# Mutating a minibinder against MazF

The target is the mRNA interferase MazF from Halobacteria: MSSVSRGDVVWVTFPDPDDIPDEEFENPHPAVVVQNDTRNQRYDTTIVAPLTTSQDSPEEFADVAVPSTSEGVEEDSIAKLGMLSTVSVPGRIMDQSENSDVWKMGELSASKMNEIEARLEVLLGIA

The starting binder has 65 residues: ALSKELFRRMMNSPAFQELREALAAGDDERFDEVFRELFEEFGLDPDNEEQFRSTEAFFRYLARQ

Modelled complex:
């Protein structure tokens, strides 16, 4: 059973899209879990949005500011909602040992997750 | 790209304890030097700057834990 919850900030080893013929390229990056907990509890995949560090304001509608003063991140970050990925939790999310608790940097507040949800509805064509 | 198993091996290296010590001392130059040596020890190329910096950020986080 997956140990991630919606709003968790975790470390994900994303494949490099430019390494099409080379499967060994994986870089750990912070990401926030956006998949609902019903699915997180039932399946070993989840959906994440990458977090980049930035000193600037978000550049587009798909970018949501994640200030470190209020959110469970180490540095002021931007959630990149245009870059959602479905990832295997045991395969891609850094854990403390195999099939153990994930390295959890923190979690986003309910208010921030509501903001992200509202942006995702628009981006996905639901609203 | 690094596999999760490779990261675990790097975390278990004696060099990782030196990373923790450098971080606790606030010695950023030593941290960077030890991390580069660790990265190369496991056959990784520091000239891949995105991979190097991303992995360093992760190990800096780990060393704080």
């Amino acid at each position: 059973m997956s140990s991630v919850s919606r709003g968790d900030v975790v470390w994900v080893t994303f494949p490099d899209p430019d390494d099409i013929p080379d499967e060994e390229f994986e870089n750990p990056h912070p990401a926030v879990v956006v998949q609902n907990d019903t699915r997180n509890q039932r399946y070993d995949t989840t959906i994440v949005a990458p977090l980049t560090t930035s000193q600037d304001s978000p550049e587009e509608f798909a970018d949501v500011a994640v200030p470190s003063t209020s959110e469970g991140v180490e540095e002021d970050s931007i959630a990149k909602l245009g870059m959602l990925s479905t990832v295997s939790v045991p395969g891609r999310i850094m854990d403390q040992s195999e099939n153990s608790d994930v390295w959890k940097m923190g979690e986003l507040s309910a208010s921030k997750m509501n903001e992200i949800e509202a942006r995702l509805e628009v981006l996905l064509g639901i609203a | 790209a690094l596999s999760k198993e490779l990261f675990r091996r790097m975390m278990n290296s004696p060099a990782f304890q030196e990373l923790r010590e450098a971080l606790a001392a606030g010695d950023d130059e030593r941290f960077d030097e030890v991390f580069r040596e660790l990265f190369e020890e496991f056959g990784l190329d520091p000239d891949n700057e995105e991979q190097f910096r991303s992995t360093e950020a992760f190990f800096r986080y780990l060393a704080r834990q």

The site is mostly loops, with the target's W11 and M105 contributed by strands. Binder helix 1 lies against target residues P90 to D95, while helix 4 runs across the target's P28, W11 and W103.

All structures and outcomes here are computed predictions, untested at the bench. Each candidate is built from, and compared with, the baseline, meaning the best design so far.

## N48→Q/F58→H/Y61→E

Binder N48 grazes target F25, and F58 rests on target W11, P28 and M94. Binder Y61 contacts target W11, E74, W103 and M105 and hydrogen-bonds to the K104 backbone. In this variant, predicted recognition of the target is far poorer, with no reliable pose. Putting polar groups on a largely hydrophobic patch is the likely cause, though no one mutation can be blamed.

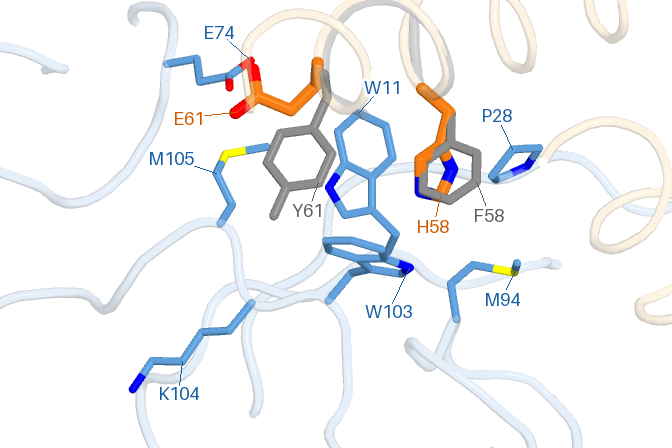
F58→H/Y61→E overlaid on the baseline pose, with old side chains gray, new ones orange, and target residues, including W11, M94 and W103, blue. These views use one predicted model apiece and draw its polar contacts as dashes; a bond that most other predictions lack is treated as absent in the text.

## F58→V

Here only binder F58 changes, over target W11, P28 and M94. For F58→V, the model expects binding to fall sharply. It cannot place the binder with confidence. Valine is hydrophobic too, so what is missing is probably the ring's reach and flat face.

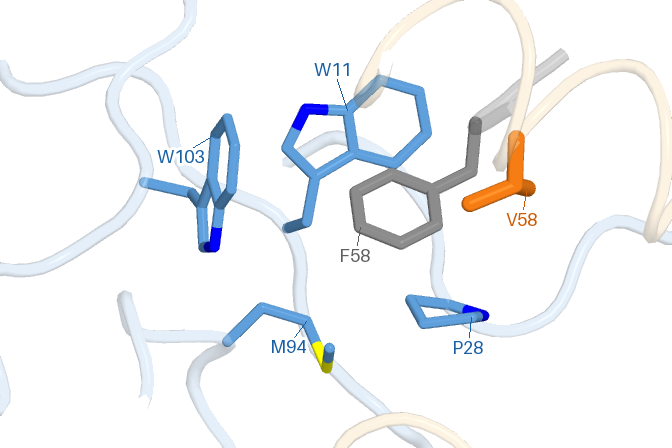
F58→V beside target W11, P28, M94 and W103.

## A1→I/Y61→V

Binder A1 touches target F25, and Y61 lies against the target's W11/W103 patch. By the model's reckoning, this variant is a much weaker binder than the baseline. No dependable pose emerges. Valine may be too short to cover the tryptophans, although A1→I could contribute.

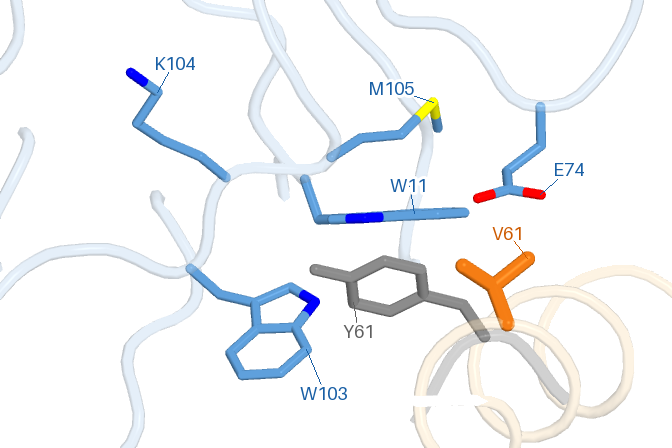
Y61→V beside target W11, E74, W103 and M105.

## A1→G/S3→L/F7→Y

Binder A1 meets target F25, S3 brushes target E26, and F7 sits on target T13, P28 and M94. The combination is a large predicted loss for binding. Without a trustworthy pose, there are no contacts to tell us which mutation is responsible.

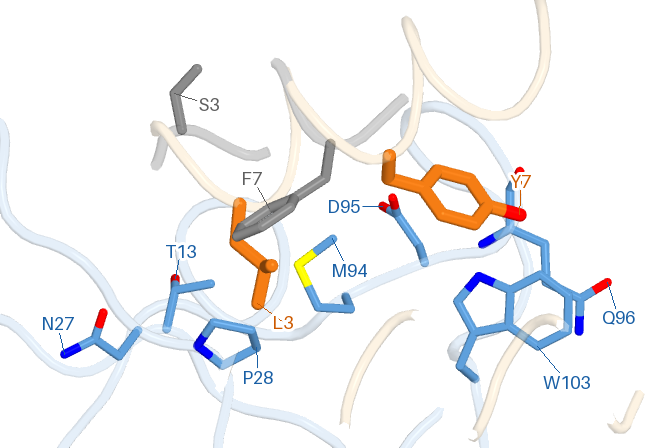
S3→L/F7→Y overlaid on the baseline pose, near target T13, N27, P28 and M94.

## Y61→L

Binder Y61 spans target W11, E74, W103 and M105 and bonds to the K104 backbone. In the Y61→L variant, the binder's modelled hold on the target is weaker. Leucine keeps only W11, and new contacts from binder F7 to target N27 and binder M11 to target Q96 do not compensate. The patch seems to need a broad ring.

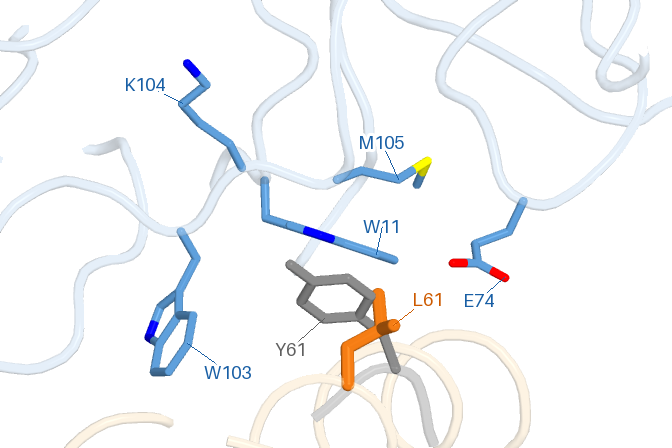
Y61→L beside target W11, W103, K104 and M105.

## K4→L/R8→K/E50→R

Binder K4 hydrogen-bonds to the target backbone at P90 and I93, and both K4 and R8 form salt bridges with target D95. Binder E50 skims target N27 and H29. The predicted effect of these changes is a looser hold.

L4 still lies along target G91 to M94 but makes no polar bonds, K8 hardly reaches D95, and R50 finds target E23 and E26. The pose shifts, and binder Y61 and L62 lose target W103. Losing the polar anchors is a plausible cause, though it is not isolated.

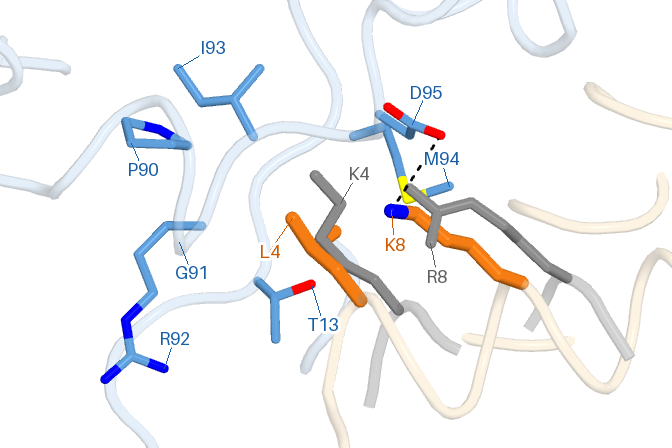
K4→L/R8→K beside target P90 to D95.

## K4→R/F7→L/F58→L

Binder K4 grips the target's P90 to D95 loop, while F7 and F58 share target P28 and M94. Recognition is predicted to be much poorer in this variant. The binder has no convincing placement, perhaps because two central rings go at once, and arginine's part is unknown. The starting design remains the baseline.

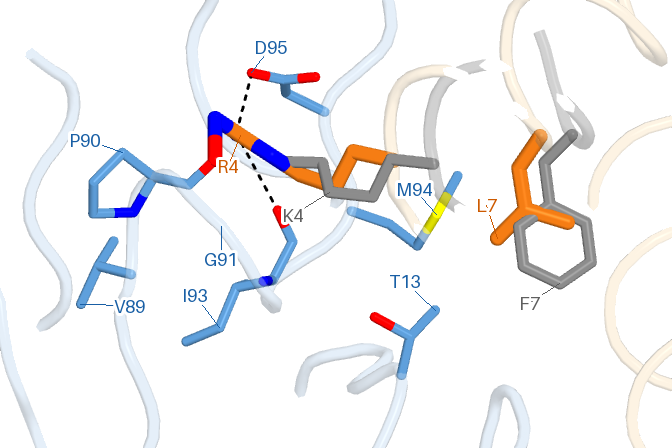
K4→R/F7→L near target T13, P90, I93, M94 and D95.

## Y61→F

This mutation removes the hydroxyl of binder Y61, the residue that covers target W11 and W103 and bonds to the K104 backbone. The model expects binding to rise, and Y61→F joins the baseline. The hydrogen bond is gone, but the ring contacts target W11, E74, W103, K104 and M105. Apparently the ring is what matters, and the hydroxyl may cost more to desolvate than it repays.

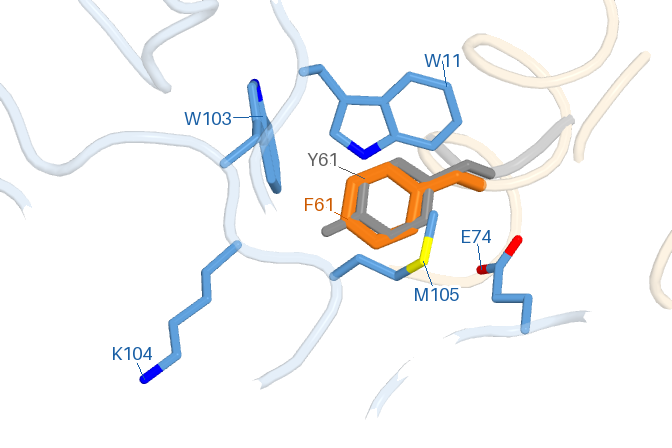
Y61→F among target W11, E74, W103, K104 and M105.

## F61→W/L62→A

Binder F61 occupies that same patch, and its neighbour L62 leans on target W103. The model reckons this variant a stronger binder than the baseline, so both mutations carry forward. W61 and A62 keep their predecessors' partners. Elsewhere, the binder's L2 backbone gains a hydrogen bond to target N27, and binder F7 regains target T13, a contact lost with Y61→F. A larger ring beside a smaller neighbour may seat the helix better, but the credit cannot be divided.

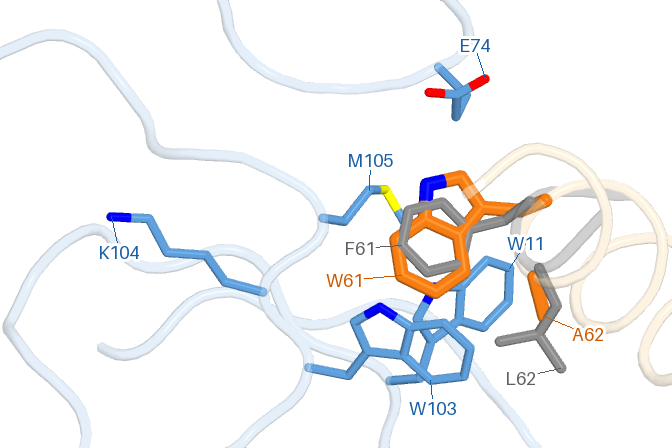
F61→W/L62→A beside target W11, W103 and M105.

## A1→S/M11→Q/W61→F

Binder A1 now touches target D16, M11 touches target W103, and W61 covers both target tryptophans. Together these mutations are a predicted gain for binding, and they enter the baseline.

S1 hydrogen-bonds to target E26 and the G91 backbone, while Q11 bonds to target W103 and the backbone of D95 and S97. F61 keeps most of the patch. The new polar bonds probably help, so this does not show that phenylalanine beats tryptophan.

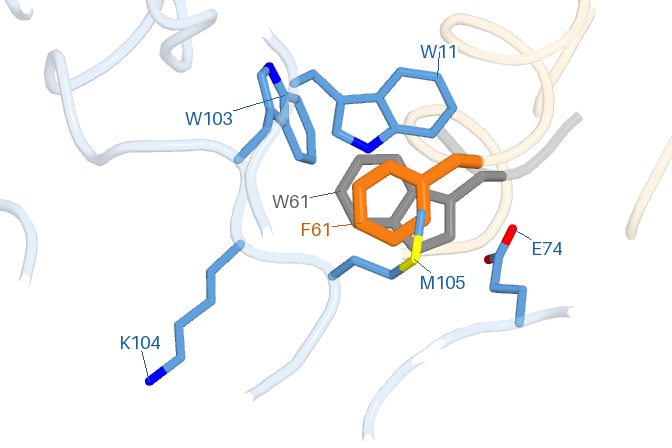
W61→F beside target W11, E74, W103 and M105.

## L6→I/N12→D/E50→L

Binder L6 scarcely meets target F25, N12 hydrogen-bonds to target S97, and E50 sits near the like-charged target D16. In this variant, the computed hold on the target is stronger, and it becomes the baseline.

L50 lies against target E24, F25 and E26, D12 keeps the S97 bond, and I6 makes no persistent contact. Binder S1 loses its bonds to target G91. Trading charge repulsion for packing at position 50 is the likeliest explanation, though that mutation is not tested alone.

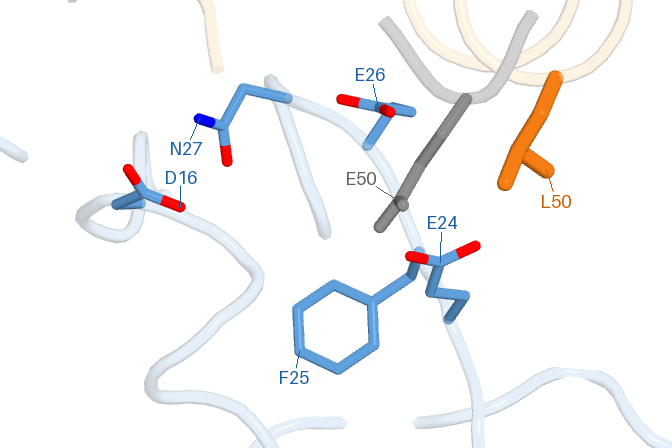
E50→L near target D16 and E24 to N27.

## S3→T/A57→Q

Binder S3 only grazes target T13, and A57 sits against target W11. The expected effect of the pair is a far looser hold. T3 has no stable partner and Q57 still meets W11, but the pose moves, taking binder K4 and F7 off target T13. Glutamine may be too bulky for the space alanine fills, although threonine could share the blame.

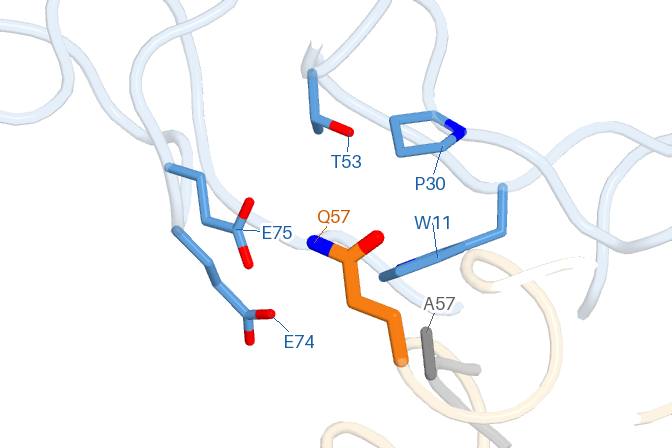
A57→Q near target W11, P30 and E74.

## F16→Y/F58→G

Binder F16 touches target W103, as does F58, which also covers target W11, P28 and M94. Predicted recognition is far poorer here, and no credible pose is found. Glycine removes a central ring and tends to destabilize helices, which could explain the result whatever Y16 does.

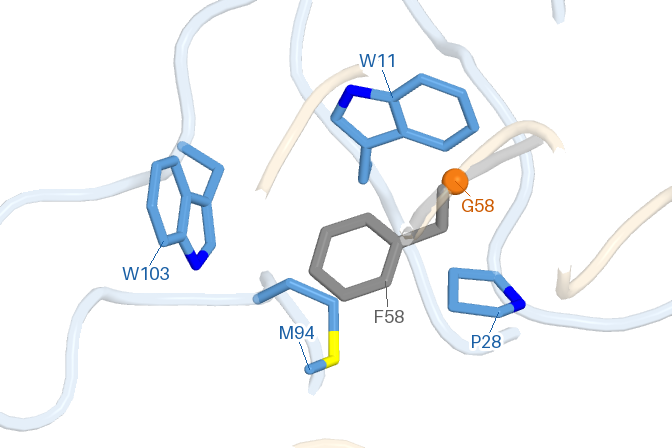
F58→G overlaid on the baseline pose, beside target W11, P28, M94 and W103.

## S1→L

Binder S1 makes only glancing contact with target F14 to P17, E26 and N27. For S1→L, the model expects binding to stay about level, and the baseline keeps serine. Leucine settles against target F14, D16, P17, I20 and E26, but extra packing at a presumably mobile chain end seems to buy little.

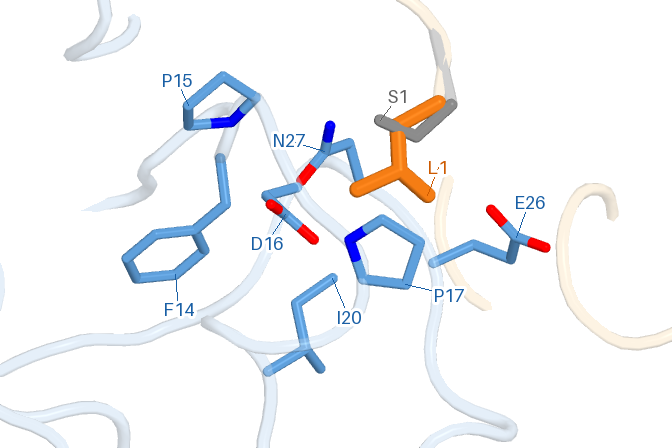
S1→L near target F14, D16, P17, I20 and E26.

## R8→L/F16→P/F58→R

Binder R8 bonds to target D95 and S97, F16 touches target W103, and F58 fills the hydrophobic centre of the site. By the model's estimate, this variant binds far more weakly than the baseline. Its placement is uncertain, and each mutation is suspect: one removes a salt bridge, one puts proline in a helix, and one brings charge onto a nonpolar surface.

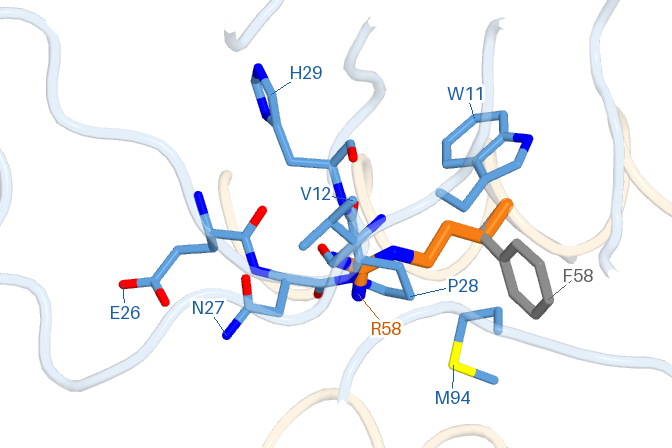
F58→R overlaid on the baseline pose, near target W11, P28 and M94.

## F7→Y

Binder F7 rests on target T13, N27, P28 and M94. F7→Y is a predicted loss for binding and is not kept. Tyrosine retains those contacts and adds a hydrogen bond to the N27 backbone, but binder L2 and Q51 lose their own bonds to N27. The hydroxyl seems to disturb an existing network more than it adds to it.

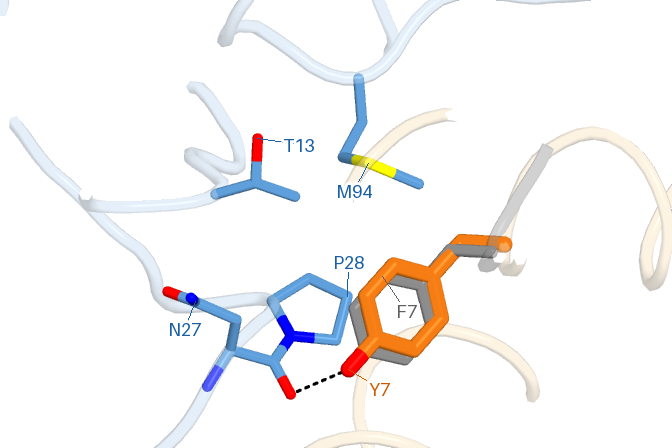
F7→Y beside target T13, N27, P28 and M94.

## The final design and what MazF wants

The best design carries A1→S/L6→I/M11→Q/N12→D/E50→L/Y61→F/L62→A. It is predicted to bind far better than the start, with a confidently modelled interface.

Its sequence is: SLSKEIFRRMQDSPAFQELREALAAGDDERFDEVFRELFEEFGLDPDNELQFRSTEAFFRFAARQ

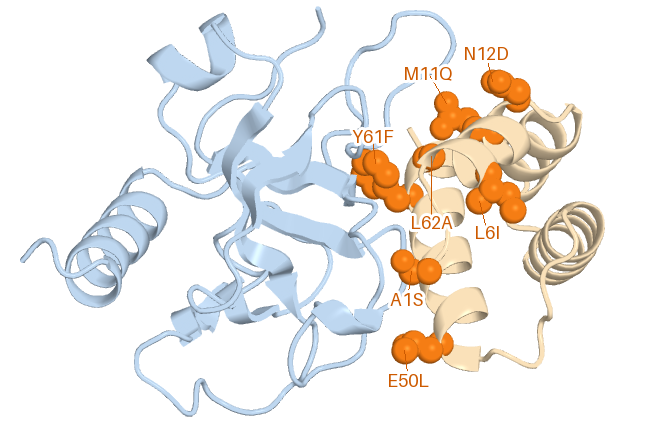
The final complex, with the target pale blue, the binder pale orange, and side chains that differ from the start as orange spheres.

The predictions favor an aromatic core, with binder F7 and F58 over target P28 and M94, and phenylalanine or tryptophan at binder position 61 across target W11 and W103. At both 7 and 61, single mutations favor phenylalanine over tyrosine.

Around that core, the evidence comes from combined mutations and is less certain. The favored designs keep positive K4 and R8 against target D95, use Q11 to hydrogen-bond with the target's D95 to S97 stretch and W103, and place nonpolar L50 along target E24 to E26. Alanine suits binder positions 57 and 62.

The predictions argue against small, aliphatic or charged replacements at binder positions 58 and 61 and, more tentatively, against bulk at 57 or an acid at 50.